Side-chain swaps in a minibinder against a DUF1826 protein

The target is a DUF1826 domain-containing protein from Alphaproteobacteria, and the sequence used may cover just one domain of it.

Target sequence: MRDHGMTLASGVARGDRPAILHHVTAPGQAAAIWQRPRDPGFADWIDGLAPESLPQTRCYCTAARAREMAQAACAAAGLSAGPERDMLCGDIGALSALFAQVMRRSALHLRLDVVRDAACRKFHLDHVPARLLCSYRGSGTEYGLGRGRGDPLSVRRMATGDAGIFRGALWPGDEMSALVHRSPPIVGPGETRLLLVLDVLEAGQGGA

Starting binder, 66 residues: GKALLQLRYNFFKTAHEVFIVLIENLEDEFANDEERRAKFKELAEQVKESLENIIEALEEYLKEQQ

Predicted structure:
Amino acid sequence: MRDHGMTLASGVARGDRPAILHHVTAPGQAAAIWQRPRDPGFADWIDGLAPESLPQTRCYCTAARAREMAQAACAAAGLSAGPERDMLCGDIGALSALFAQVMRRSALHLRLDVVRDAACRKFHLDHVPARLLCSYRGSGTEYGLGRGRGDPLSVRRMATGDAGIFRGALWPGDEMSALVHRSPPIVGPGETRLLLVLDVLEAGQGGA
Amino acid sequence: GKALLQLRYNFFKTAHEVFIVLIENLEDEFANDEERRAKFKELAEQVKESLENIIEALEEYLKEQQ
Repeated sequence: MRDHGMTLASGVARGDRPAILHHVTAPGQAAAIWQRPRDPGFADWIDGLAPESLPQTRCYCTAARAREMAQAACAAAGLSAGPERDMLCGDIGALSALFAQVMRRSALHLRLDVVRDAACRKFHLDHVPARLLCSYRGSGTEYGLGRGRGDPLSVRRMATGDAGIFRGALWPGDEMSALVHRSPPIVGPGETRLLLVLDVLEAGQGGA
Repeated sequence: GKALLQLRYNFFKTAHEVFIVLIENLEDEFANDEERRAKFKELAEQVKESLENIIEALEEYLKEQQ
């Protein structure tokens, strides 16, 4: 019996140019990661904010509106307009536009999460078509090839500032991602992570 | 100051690379409309050129600040 008709996708495409994100659609790929060092001025600013001043939001929006949603979140957090805020909101807009283009979907669920808890996170495969992840502050997403009950034998970590698109369990077609990921455990008081999460909506969610 | 201008320059460099990817991949959406594809390509080239000029101007100003 040939049985399933599903094959596993286990590749991770990495590069220092935004075009690499389109490689997530290539056969056999489970993720694509755009490796980008943080701008030092931005890093000093975002790492220096009080955790209470970090922007957060959770909304449905088109990719074209993502920058404005991020701007509203910054304003709600009490952050003054300025070049660092422009950089954050502009990057969220740019990543949202790239993700929507890769997935051929305009409607997104956008989360900007301030993560301060110490809860141990399990490796998982998201129940979405695909997910974009970027840590603007704090440790980046950990990932590896799944192996049943236990953690992956080899765990890799995205650098802070890297942007990655990960195939989810609902990825269309006949490949299933073998790649699992998690937020890294917080190891000590005072670490605060700022995490961007973009999900594409299934057809018919969020309207036209 | 120079630190502020460097931040703006780095942002524009990244934005330029992103815009190029977005523009180049959008051409495929007009595969069945040669006239619209040609017009879009012409406009996309103009935007690319303008962004390159802005980046060059910022590079020149940054060199003068040293």

The site is largely helical. Target P18, W34, M87, A94 and L98 offer nonpolar surface, bordered by charged residues such as R17, D39 and D86. The binder's first helix lies across it, with L4 and L7 against target P83 at one end and L22 against target A97, L98 and Q101 at the other. Binder R8 and E17 form salt bridges with target D86 and R17, respectively.

All structures and outcomes here come from computer prediction, and none is measured in an assay. Each variant is built on, and compared with, the best design so far, called the parent.

1. L7I with E17L is predicted to be severely damaging, and no reliable binding pose emerges. In the parent, L7 rests against target G41, F42, P83, E84 and M87, while E17 pairs with target R17. Isoleucine branches closer to the backbone than leucine, and leucine cannot form a salt bridge. Either swap could be responsible.

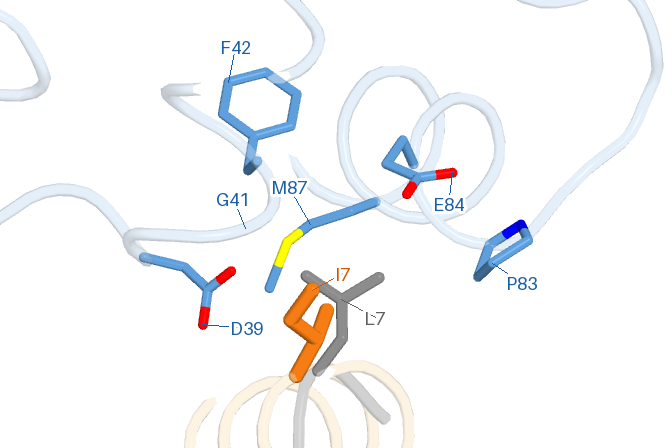
L7I overlaid on the parent's pose near target F42, P83 and M87, with the old side chain gray, the new one orange and target residues blue. Only one of the repeated predictions is pictured each time, with dashes for its possible hydrogen bonds; the text goes by what most predictions agree on, which may be fewer bonds.

2. V18I is strongly disfavored by the calculation, which cannot place the binder with confidence. V18, in the first helix, sits among target P18, W34, A94 and L98. Isoleucine keeps the nonpolar character and adds only one carbon, so the contacts do not explain so large a loss.

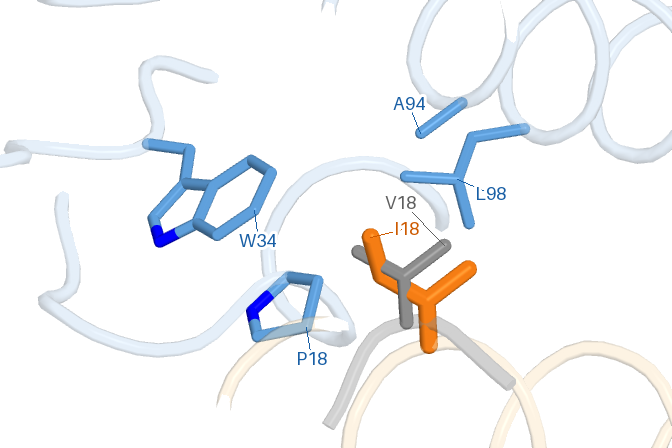
V18I with target P18, W34, A94 and L98.

3. N10D with L26N is expected to hurt badly, leaving the pose uncertain. The parent's N10, in the first helix, hydrogen bonds to target D39, whereas loop residue L26 only grazes target Q101. Aspartate lacks the amide donor and brings a like charge toward D39, a plausible cause, though this variant cannot separate the swaps.

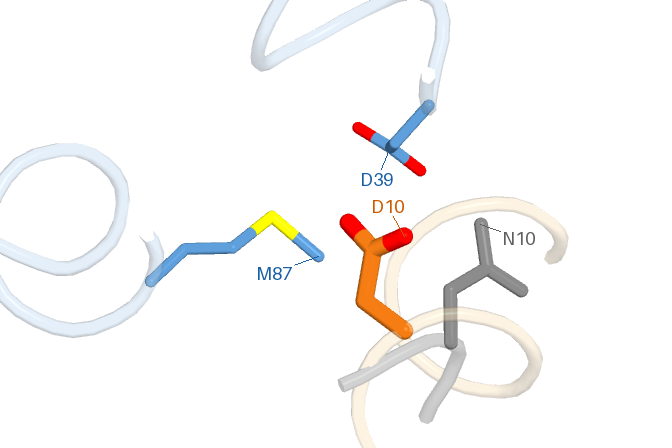
N10D overlaid on the parent's pose beside target D39 and M87.

4. With N10V, the modelled interface deteriorates sharply and no dependable pose remains. Valine is uncharged, but its side chain cannot hydrogen bond to target D39 either. This suggests that the position needs a donor, and that avoiding repulsion is not enough.

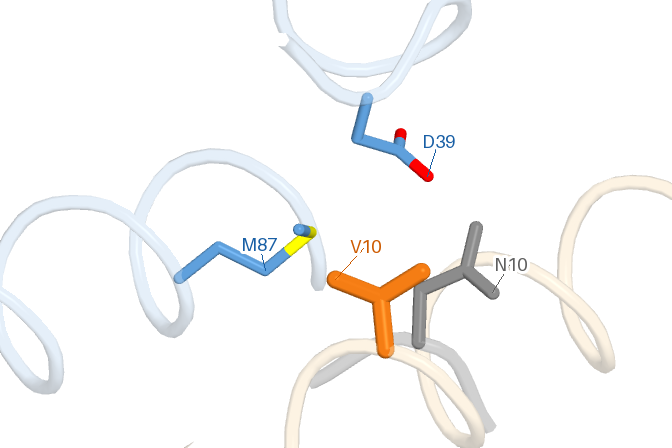
V replacing N in the N10V swap, near target D39 and M87.

5. The V21L variant is expected to be a much weaker binder, with no trustworthy pose. V21, late in the first helix, fits against target P18, A19 and L98. Leucine is just as suited to nonpolar surroundings but reaches farther, so it may crowd this spot.

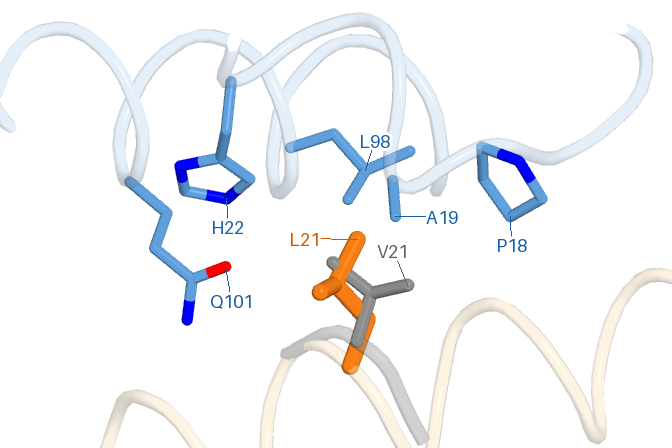
V21L among target P18, A19, H22 and L98.

6. F11Q is predicted to be highly advantageous. In the first helix, F11 lies against target M87 and G90. Glutamine keeps the M87 contact and adds a hydrogen bond to the backbone of target D86, while E49 in the binder's second helix gains a salt bridge with target R67. A slimmer side chain with a polar tip may let the binder settle better against this target helix. This variant becomes the parent.

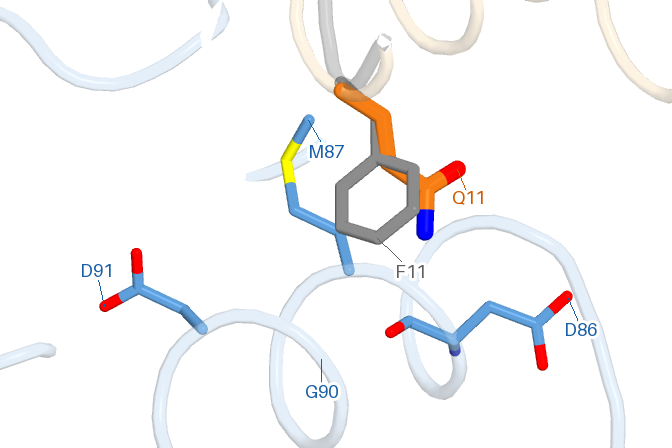
F11Q with target D86, M87, G90 and D91.

7. L4I with Q11N is disfavored by the calculation. Binder I4 still touches target P83, as L4 does. N11 keeps target M87 but loses the bond to the D86 backbone, perhaps because asparagine is one carbon too short. The bridge from binder E49 to target R67 also goes, although binder E29 gains one with target R104. The shorter amide is a likely culprit, but L4I may contribute.

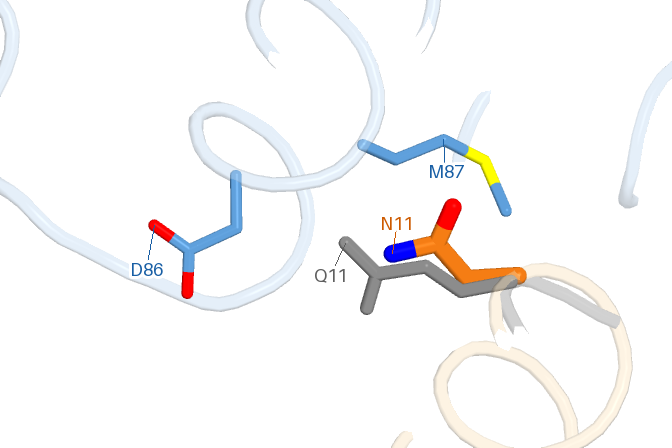
Q11N beside target D86 and M87.

8. N25K with E29A is expected to hurt. Both lie in the binder's loop. K25 touches target H22 and Q101 just as N25 does, but trimming E29 to alanine removes its contact with target Q101. Binder E49 again loses target R67. The cost may come from those losses or from the loop's more positive charge.

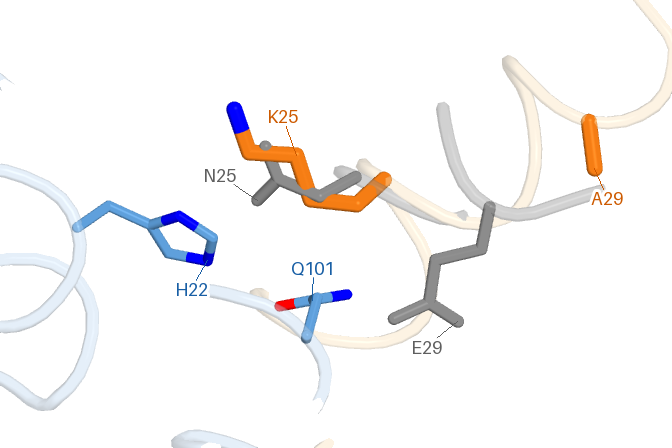
N25K and E29A with target H22 and Q101.

9. With V18I and D33N together, the modelled interface improves. I18 meets the same target residues as valine, P18, W34, A94 and L98, and may fill the space more fully. Loop position 33 has no lasting target contact before or after. Binder V21 meanwhile stops packing against target L98, and binder N25 against target Q101. Since V18I alone fares very poorly in variant 2, its effect appears to depend on Q11, N33 or both, and neither new swap can take sole credit. Both pass into the new parent.

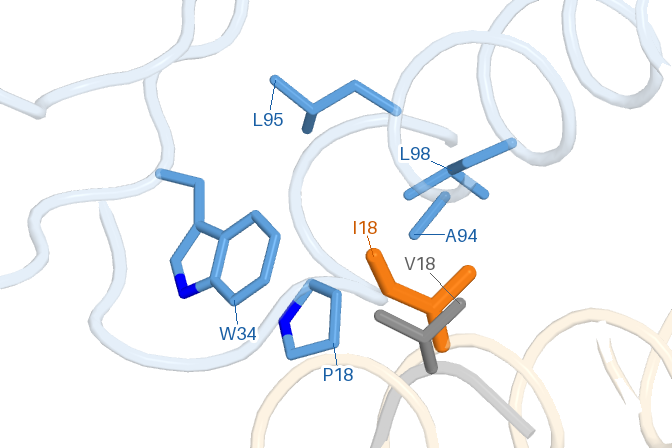
V18I among target P18, W34, A94, L95 and L98.

10. N10D, now on its own, is predicted to be very damaging, and the binder has no reliable placement. Here the swap is isolated: an amide that hydrogen bonds to target D39 becomes a carboxylate that should repel it. Together with N10V, this points to the hydrogen bond as an important anchor.

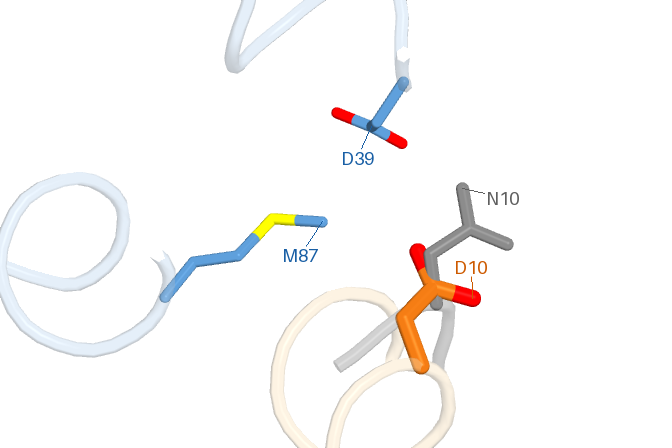
N10D next to target D39 and M87.

11. Q11M with K39A is heavily disfavored by the calculation, and no convincing pose results. Methionine has roughly glutamine's reach but cannot donate a hydrogen bond to the backbone of target D86. In the second helix, alanine lacks the long chain that binder K39 lays against target A63 and A97. Both losses may matter.

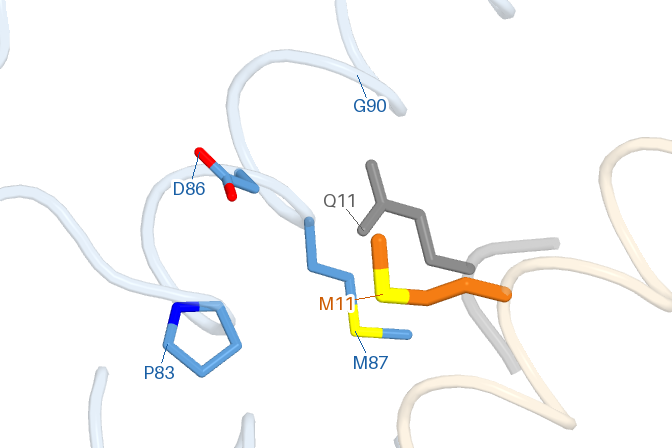
Q11M with target P83, D86, M87 and G90.

12. A38E is predicted to be tolerated, with essentially no change. This second-helix position only brushes target A64 as either residue, so the glutamate probably has room at the interface's edge. Binder E35 loses its contact with target T62 at no evident net cost. The parent keeps A38.

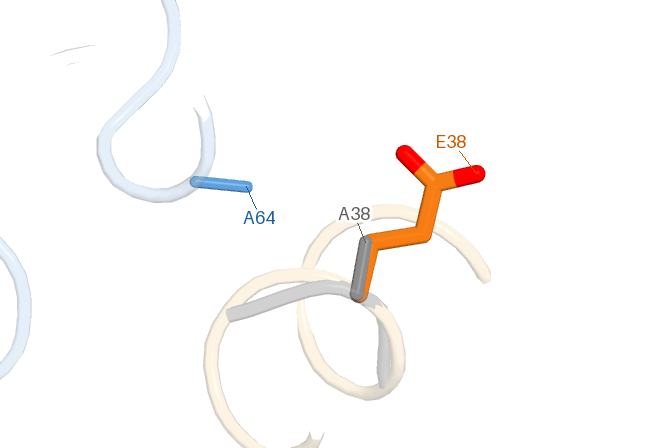
A38E beside target A64.

13. The variant with E27K and Q46E is expected to be a far weaker binder. In the parent, loop residue E27 touches target Q101, and second-helix Q46 lies against target R67 and G90, hydrogen bonding to the G90 backbone. Neither replacement holds a steady contact. Glutamate cannot donate to a backbone carbonyl, which may explain the loss at 46, though E27K could share the blame. Binder N25 and R36 also lose hydrogen bonds, to target Q101 and R104 respectively, and new packing by binder T14, V21 and N25 does not compensate.

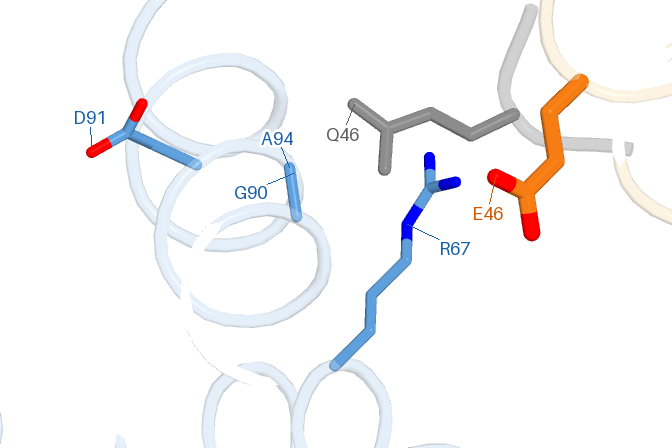
Q46E with target R67, G90, D91 and A94.

14. L43Y is expected to hurt greatly, and the model finds no secure pose. L43, in the second helix, rests on target A94. Against so small a residue the helices probably approach closely, leaving little room for tyrosine's ring and hydroxyl.

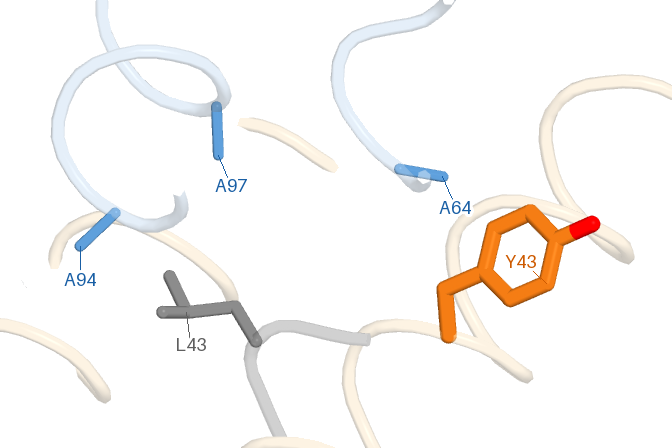
L43Y overlaid on the parent's pose near target A64, A94 and A97.

15. Under I18Y with N25L, the modelled interface deteriorates drastically and the pose becomes unreliable. Tyrosine may be too large for the space that I18 occupies among target P18, W34, A94 and L98. Leucine also removes a polar loop side chain that touches target H22, at a position with a backbone hydrogen bond to target Q101. Their separate effects are unknown.

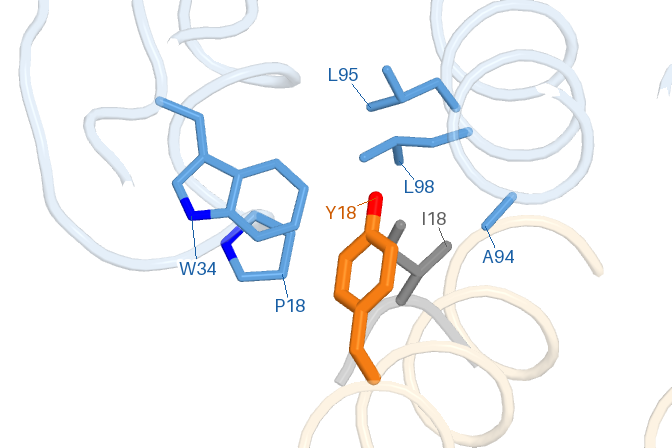
I18Y overlaid on the parent's pose among target P18, W34, A94 and L98.

16. E35S with R36E is predicted to be severely damaging, with no credible pose. Early in the second helix, E35 lies against target T62 and S106, and R36 hydrogen bonds to the backbone of target R104. Serine shortens the first side chain, while glutamate reverses the second's charge and removes its donors. Either could loosen this end of the helix.

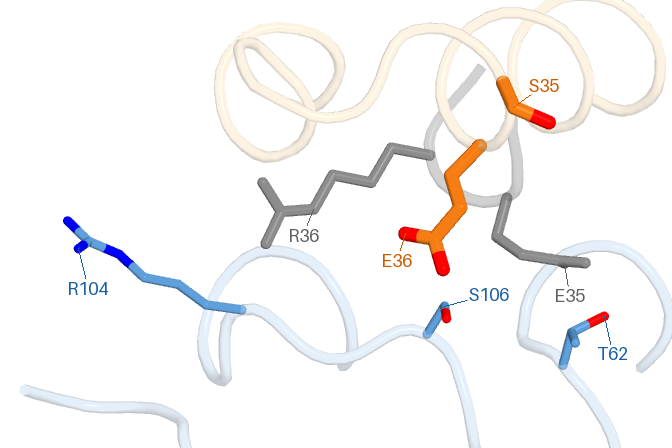
E35S and R36E overlaid on the parent's pose with target T62, R104 and S106.

17. The calculation is about neutral on Q6R. Q6, early in the first helix, makes only glancing contact with target D39, and arginine merely skims D39 and P40. No salt bridge appears, so the nearby opposite charge seems to offer little. The parent keeps Q6.

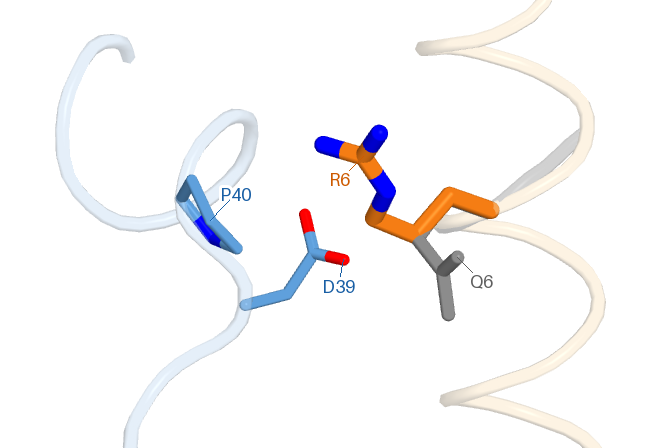
Q6R near target D39 and P40.

18. L43F is strongly disfavored by the calculation, which yields no dependable pose. Phenylalanine replaces the leucine resting on target A94 and fares poorly even without tyrosine's hydroxyl. The bulk or rigid shape of the ring is therefore the likelier problem in both variants.

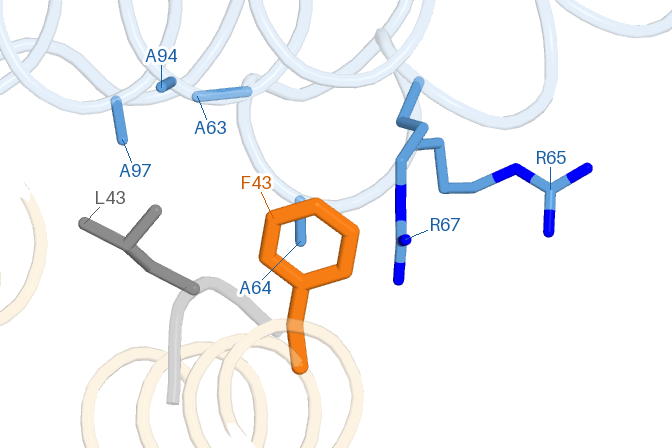
L43F overlaid on the parent's pose near target A63, A64, A94 and A97.

The best design overall is variant 9, carrying F11Q, V18I and D33N. It is predicted to be a much stronger binder than the starting design, with a confidently modelled interface.

Final binder: GKALLQLRYNQFKTAHEIFIVLIENLEDEFANNEERRAKFKELAEQVKESLENIIEALEEYLKEQQ

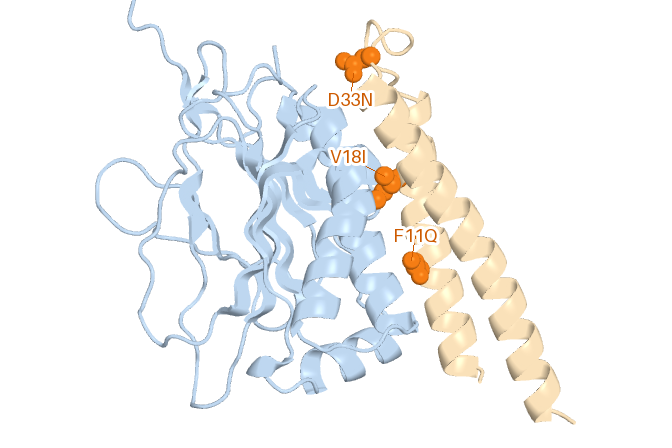
The final complex, with the target pale blue, the binder pale orange and side chains that differ from the start as orange spheres.

Against this target, the predictions favor closely fitted aliphatic side chains at the center of the interface: binder I18 among target P18, W34, A94 and L98, in the company of Q11 and N33; binder V21 against target P18 and A19; and binder L43 against target A94. Leucine at 21 and aromatic rings at 43 are best avoided, as probably is tyrosine at 18.

Around that center, the predictions favor hydrogen bond donors of suitable length. The clearest are binder N10 for target D39, where acidic and nonpolar replacements are both disfavored, and binder Q11 for the backbone of target D86. Binder Q46 and R36, reaching the backbones of target G90 and R104, seem worth keeping too, as do binder L7, E17 and K39, although all are changed only in paired swaps. Binder positions 6 and 38 accept the charged residues tried, without predicted gain.